Mutating a minibinder against an isochorismatase-like protein

The target is an isochorismatase-like domain-containing protein from Desulfobacterales.

Target sequence: MKDTALLIIDIQNDYFPGGKMELENATGAAGNAAEILMHFRKKNLPVFHIQHESVHEGASFFLPGTKGQKINDRVKPLENETVLKKNFPNSFILTGLLEKLQKDKIKKIVLTGMMTFMCVDATARAAKDFGFHCTLIHDLR

Starting binder sequence: MRLESKEDFDALLDFIIDNTFDIEEVFFSADGNTATVALKDGSTAVYRKTDDGRWELVRYTPPNQ

This is the structural model for those sequences.
């Protein structure tokens, strides 16, 4: 049971109303992620929050030091939960995620977050290549 | 793996967590009342939330391949 972790990818304020890259139904998707998060916390299962930071020239959202880059309060991390910053769609690149998952003896990953066909898909592919069993949870219609 | 109806949302989430080896994706509808479970063998199971809070299995589609 404790070999299963939740990865929450890029649920950050720029994807929400008033943000620089508002997504359709971001509030609903974050609500579903929050319910899953509360369930993992109840079961005392590990949680990893992935936070994107755009550092390339010309970037328009998730900029360092902005409110838009902060994790949305609906999935606010607890002190005992891991928060990793990434600069690429693949959450494993230069984040230490693989080492932390291996240290915790994680074998199974439940993935949720934003955007499905970008960072979530890129991270899921990498996790499978590393030998993790992955289930992706989407808030889609 | 047991596909039958689930007692509540916590039981549905437990089913998903306990069967990560067999479940590829889960799609929740925008109103939160339908969950489509896509299995790694290509089959799907659709659950719908009932008025009393259960998640009833309403469709199972075998693999096409």
């Amino acid at each position: 049971m404790k070999d299963t972790a939740l990865l929450i990818i890029d649920i950050q304020n720029d994807y929400f109303p008033g943000g620089k890259m508002e997504l359709e139904n971001a509030t609903g998707a974050a609500g579903n992620a929050a319910e899953i998060l509360m369930h993992f916390r109840k079961k005392n299962l590990p949680v990893f929050h992935i936070q994107h930071e755009s550092v390339h020239e010309g970037a328009s959202f998730f900029l360092p030091g902005t409110k838009g880059q902060k994790i949305n309060d609906r999935v606010k991390p607890l002190e005992n939960e891991t928060v990793l910053k990434k600069n690429f769609p693949n959450s494993f690149i230069l984040t230490g995620l693989l080492e932390k998952l291996q240290k915790d003896k994680i074998k199974k990953i439940v993935l949720t977050g934003m955007m499905t066909f970008m960072c979530v898909d890129a991270t899921a592919r990498a996790a499978k290549d590393f030998g993790f069993h992955c289930t992706l949870i989407h808030d889609l219609r | 793996m047991r596909l039958e109806s689930k007692e509540d949302f916590d039981a549905l989430l437990d089913f998903i967590i306990d069967n990560t080896f067999d479940i590829e994706e889960v799609f929740f509808s925008a109103d939160g009342n339908t969950a489509t479970v896509a299995l790694k063998d290509g089959s799907t199971a659709v659950y719908r939330k009932t008025d009393d809070g259960r998640w009833e299995l309403v469709r199972y589609t075998p693999p096409n391949q």

Nothing here is measured: every structure and every effect on binding is a prediction.

1. In the starting binder, Phe9 is mutated to Lys and Phe21 to Glu. Predicted binding is stronger. Phe9, in the first helix, rests against target Glu35, and lysine keeps that contact while adding a salt bridge. In the loop that follows, Glu21 lies against target His133 as the phenylalanine does, and also pairs with target Lys108. Each mutation thus places a complementary charge beside a charged target residue, which probably explains the gain, although their shares cannot be separated. This design becomes the baseline, the best so far and the one on which further mutations are made.

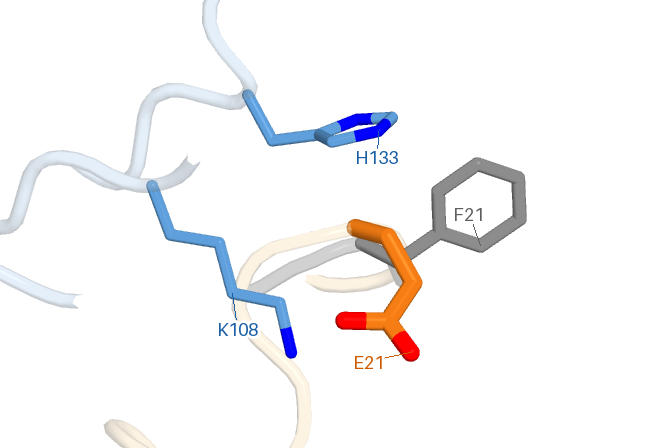
Phe21 to Glu beside target Lys108 and His133, with the old side chain in gray, the new one in orange and target residues in blue. Dashes in these pictures mark polar contacts in a single prediction; some don't hold up in repeat predictions, and the text doesn't count them.

2. The binder's fourth strand receives Glu56 to Asn, and predicted binding weakens. Neither side chain makes a lasting contact with the target. The mutation removes a negative charge, but the contacts offer no explanation for the loss. Glu56 stays.

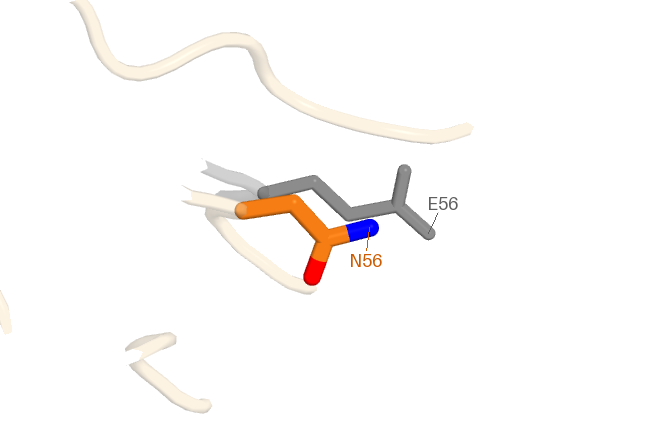
Glu56 to Asn, with no target residue near enough to be drawn.

3. Mutating Glu24 to Ala in the binder's first strand leaves predicted binding about the same. The salt bridge to target Lys128 disappears, while the hydrogen bonding between the binder's main chain and that of target Leu136 remains. This suggests that the position serves mainly through its backbone and that the charge pair is dispensable. The baseline keeps Glu24.

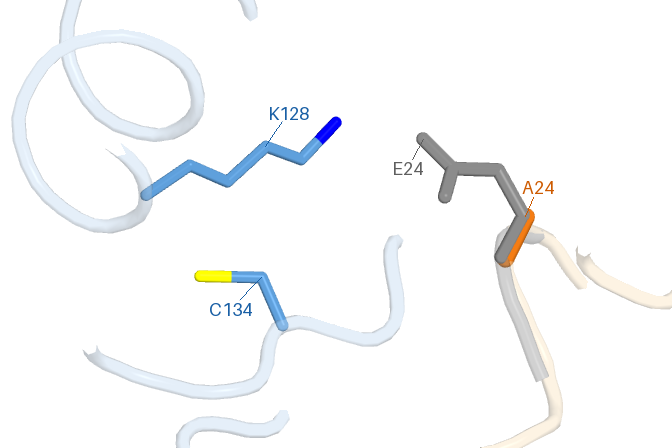
Glu24 to Ala, shown with target Lys128 and Cys134.

4. This design combines Thr20 to Ser with Phe28 to Ile. Its predicted binding is much weaker. Serine lacks the methyl group of threonine, and binder position 20 loses its packing against target Lys108, His133 and Cys134, keeping only a backbone hydrogen bond to Thr135. In the first strand, Ile28 still meets target Ile137 and pairs its backbone with His138 and Leu140, but no longer reaches Asn32. Both side chains are smaller, so reduced packing at either or both is a likely cause. Neither mutation is kept.

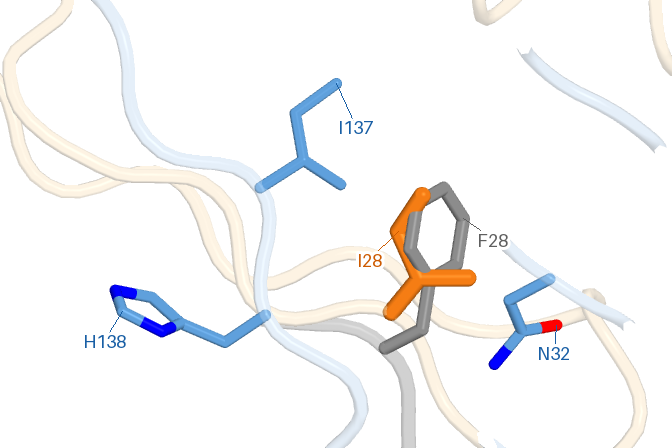
Phe28 to Ile among target Asn32, Ile137 and His138.

5. With Ala30 to Lys in a binder loop and Thr50 to Asp in the third strand, predicted binding is essentially unchanged. Ala30 sits against target Arg141, whereas the longer lysine only grazes target Asn25. Position 50 has no stable contact in either form. Binder Glu25 also loses its packing on target His138, yet these shifts have little net effect, and the baseline stands.

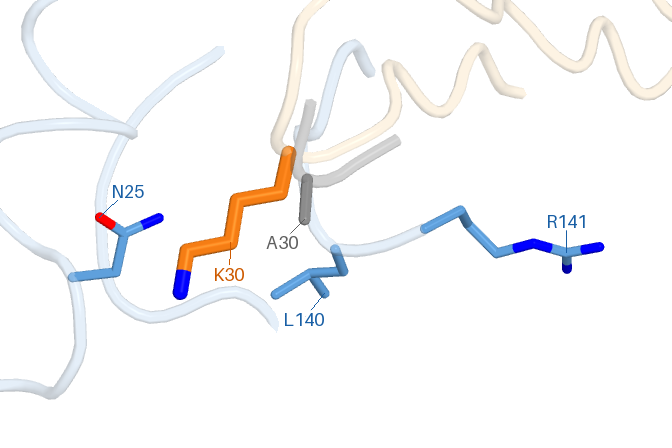
Ala30 to Lys, with target Asn25, Leu140 and Arg141.

6. Asp14 to Glu, in the binder's first helix, gives weaker predicted binding. The aspartate hydrogen bonds to target His39 and lies against target Lys43 in a salt bridge. Glutamate has the same charge but an extra methylene group, and it hardly engages either partner. Nearby, binder Asp10 loses its hydrogen bond to target His39, and binder Ile17 parts from target Leu45. Side-chain length appears to matter here, since charge alone does not preserve the contacts. Asp14 is retained.

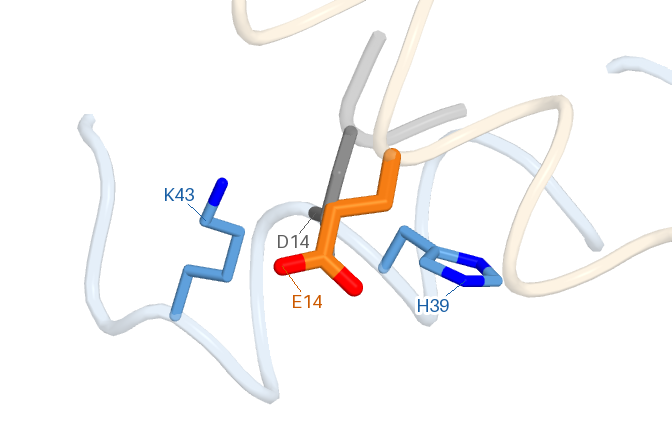
Asp14 to Glu next to target His39 and Lys43.

7. Three mutations are made together: Leu13 to Phe, Ile17 to Val and Thr20 to Val. Predicted binding is far weaker. Binder Phe13 keeps the leucine's contacts with target Ile36 and His39 and extends to Glu35, which loses its salt bridge with binder Lys9 and pairs with binder Lys49 instead. The shorter Val17 holds target Phe40 but exchanges Thr4 and Leu45 for Lys43, while Val20 trades target His133 and Cys134 for Val110. Binder Asp14 also loses its hydrogen bond to target His39. Reshaping the helix's hydrophobic face may disturb how it sits, though no single mutation can be blamed. All three are dropped.

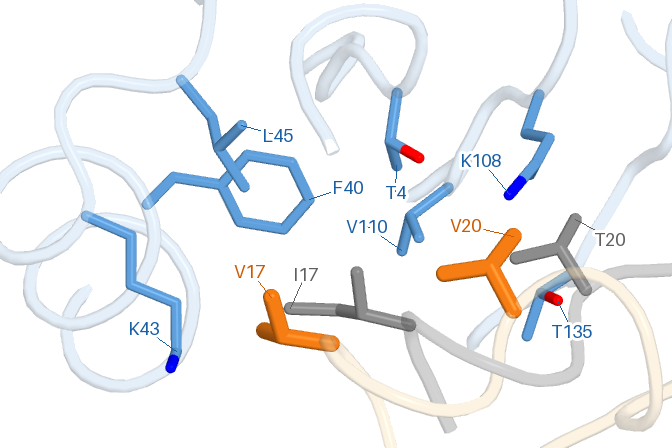
Thr20 to Val and Ile17 to Val, with target residues including Thr4, Phe40, Leu45, Lys108 and Val110.

8. The binder's first strand takes Glu24 to Leu and Phe27 to Tyr, and predicted binding becomes much weaker. Leu24 gives up the salt bridge to target Lys128, but alanine does so harmlessly in design 3, so that loss alone is an unlikely cause. Phe27 lies against target His138 and Leu140, whereas the more polar tyrosine touches only His138. Farther away, binder Lys9 separates from target Glu35. The tyrosine's hydroxyl, the leucine's bulk or both may shift the fit. The baseline is unchanged.

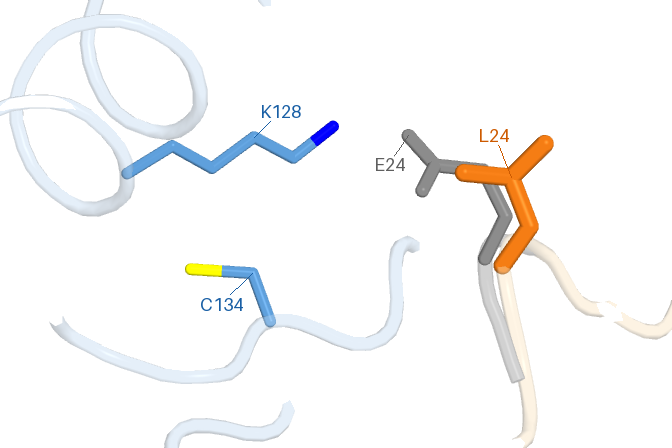
Glu24 to Leu, shown with target Lys128 and Cys134.

9. Phe27 to Ser and Phe28 to Lys together make predicted binding far weaker. Binder Ser27 touches target Leu140 but not His138. Lys28 gains a salt bridge to target Glu35, yet loses the packing on Asn32 and Ile137 and the backbone pairing with Leu140. A new charge pair apparently cannot replace two aromatic rings that help seat the strand. Both phenylalanines remain.

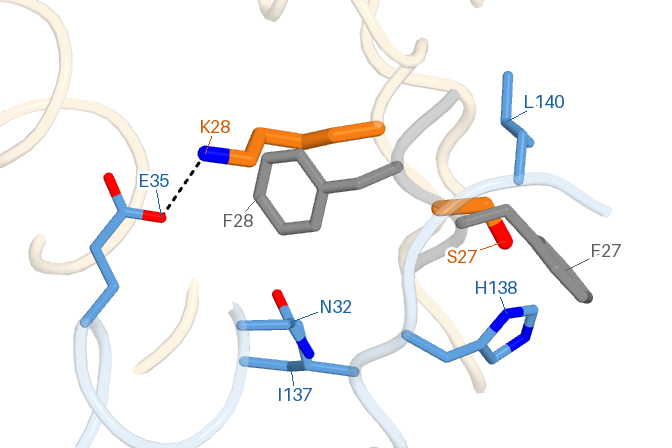
Phe28 to Lys and Phe27 to Ser among target Asn32, Glu35, Ile137, His138 and Leu140.

10. The next mutation is Asp14 to Tyr. Predicted binding is much weaker. The binder cannot be placed on the target with confidence, so the tyrosine's contacts are unknown. A large neutral ring cannot reproduce the aspartate's salt bridge to target Lys43 and may crowd target His39. Taken with design 6, this suggests a site suited to a short acidic side chain, and Asp14 stays.

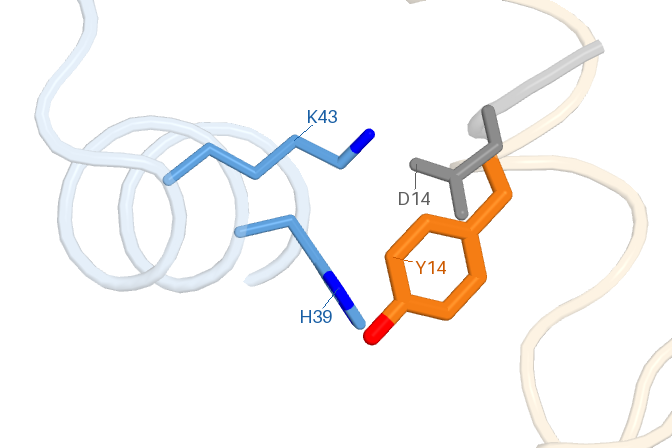
Asp14 to Tyr, with target His39 and Lys43.

11. This design carries Asp10 to Glu, Thr20 to Val and Glu24 to Ala. Predicted binding is stronger. Binder Glu10 keeps the salt bridge to target Lys42 and the packing on His39, though not the hydrogen bond to that histidine. Val20, shaped like threonine but nonpolar, retains the contacts with target Lys108, His133 and Cys134 and adds packing on Thr135. Ala24 again loses the link to target Lys128 while preserving the backbone pairing. Because Ala24 alone is neutral, the gain plausibly involves position 10 or 20, but neither is isolated, and Val20 also occurs in the much weaker design 7. All three mutations enter the baseline.

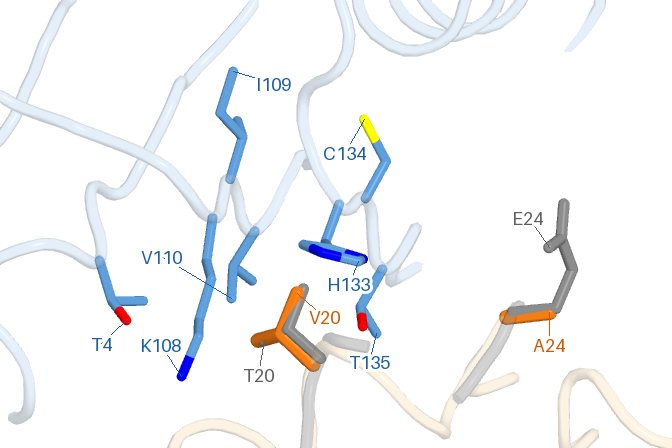
Thr20 to Val and Glu24 to Ala, with target residues including Lys108, His133, Cys134 and Thr135.

12. Glu56 to Asn is now made on the new baseline, and predicted binding stays about level. As in design 2, this binder position has no persistent contact with the target. The contacts do not reveal why the two outcomes differ, but neither favors asparagine, and it is not adopted.

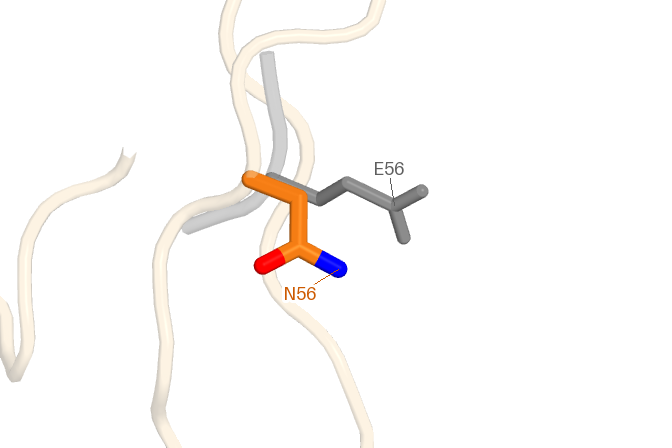
Glu56 to Asn, with no target residue within drawing range.

13. Tyr47 to Trp, in the binder's third strand, weakens predicted binding. Neither ring engages the target steadily, but contacts change elsewhere. Binder Ile16 and Val26 gain packing on target Ile137, and binder Ile17 on target Leu45. Meanwhile binder Lys9 loses its salt bridge to target Glu35, and binder Val20 its packing on target Thr135. The larger ring may act indirectly by altering the binder's own fold. Tyr47 is kept.

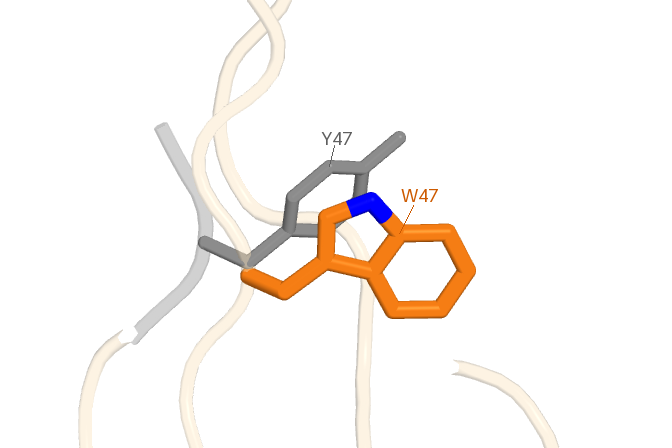
Tyr47 to Trp, with no target residue close enough to appear.

14. When Lys9 to Leu is paired with Phe28 to Tyr, predicted binding is weaker. Binder Leu9 touches target Glu35 but has no charge with which to form the salt bridge. Tyr28 stays against target Ile137, yet loses the contact with Asn32 and the backbone pairing with Leu140, perhaps because its hydroxyl needs extra room. Either mutation could account for the decline, and neither is carried forward.

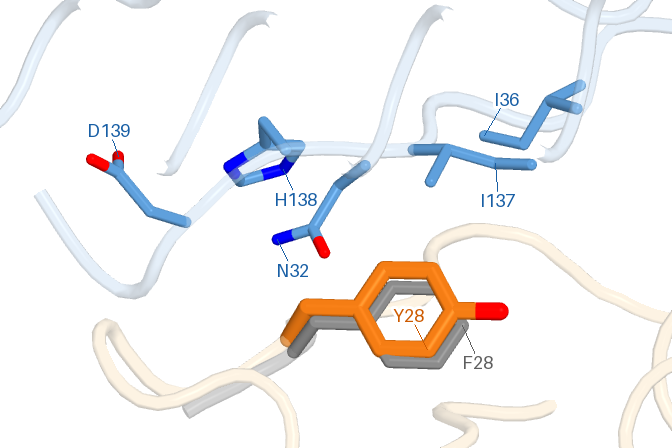
Phe28 to Tyr among target Asn32, Ile36, Ile137, His138 and Asp139.

15. Gly32 to Ser, in the loop after the binder's first strand, gives stronger predicted binding. Neither residue has a steady contact with the target, so the effect seems indirect. Binder Ser29 gains a hydrogen bond to the backbone of target Arg141, binder Val26 settles against target Ile137, and binder Lys9 hydrogen bonds to target Asn32. Serine allows fewer backbone conformations than glycine and may steady the loop beside the end of the target chain. Ser32 joins the baseline.

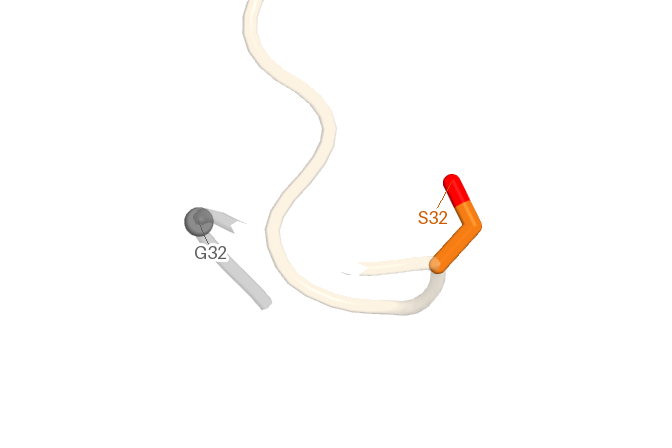
Gly32 to Ser, with the old binder laid onto the new pose and no target residue near enough to be drawn.

16. This design brings together Lys9 to Leu, Glu25 to Phe and Phe28 to Arg. Predicted binding is far weaker. Binder Leu9 merely rests on target Glu35, without the salt bridge or the hydrogen bond to Asn32. Phe25 lies on target Leu136, giving up the glutamate's hydrogen bond and packing with His138. Arg28 pairs with target Glu35 but loses the packing on Ile137 and the backbone link to Leu140, much as lysine does in design 9. Binder Ser29, Ala30 and Asp31 also lose their hydrogen bonds to target Leu140 and Arg141, suggesting that this end of the strand pairing loosens. The three effects cannot be separated, and the baseline stands.

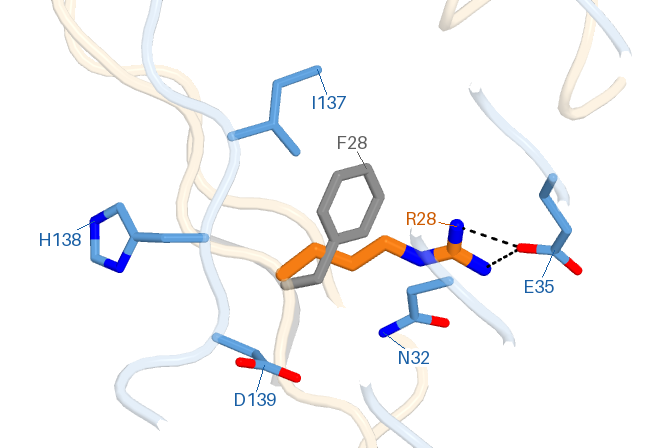
Phe28 to Arg among target Asn32, Glu35, Ile137, His138 and Asp139.

Design 15 is the best overall, with a confidently modelled interface and much stronger predicted binding than the starting binder. It carries Phe9 to Lys, Asp10 to Glu, Thr20 to Val, Phe21 to Glu, Glu24 to Ala and Gly32 to Ser.

Final binder sequence: MRLESKEDKEALLDFIIDNVEDIAEVFFSADSNTATVALKDGSTAVYRKTDDGRWELVRYTPPNQ

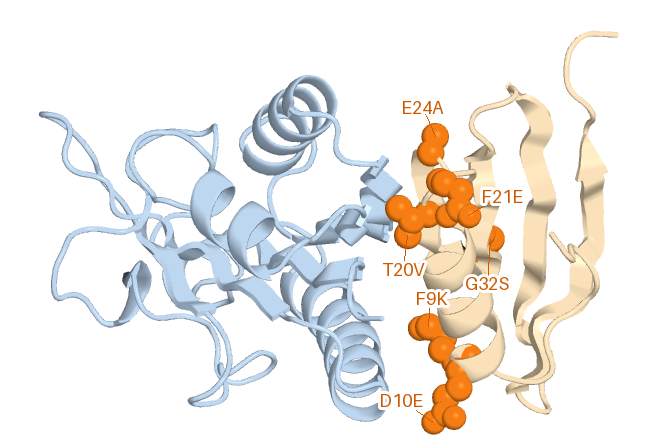
The whole final complex, with the target in pale blue, the binder in pale orange and side chains that differ from the start as orange spheres.

The predictions favor a binder that lays a strand along target residues 135 to 141 and a helix against target residues 32 to 43. The strand and its adjoining loop pair through the backbone at binder positions 24, 26, 28, 30 and 31. Alanine suffices at 24, Glu25 hydrogen bonds to target His138, and Val26, Phe27 and Phe28 cover target Ile137, His138 and Leu140. Serine is preferred to glycine at binder position 32.

On the binder's helix, the favored pattern is aliphatic Leu13 and Ile17 against target Ile36, His39 and Phe40, bordered by complementary charges: Lys9 for target Glu35, an acid at 10 for target Lys42, and the short Asp14 for target His39 and Lys43. In the connecting loop, the favored designs have a branched side chain at 20, valine in the best, and Glu21 facing target Lys108.

The predictions argue against lengthening binder Asp14 or enlarging Tyr47. They also discourage losing the charge at 9, shrinking 20 to serine, resizing 13 and 17, or replacing either strand phenylalanine, although these warnings rest on combined mutations. The most consistent of them concerns Phe28, since every design that replaces it has weaker predicted binding.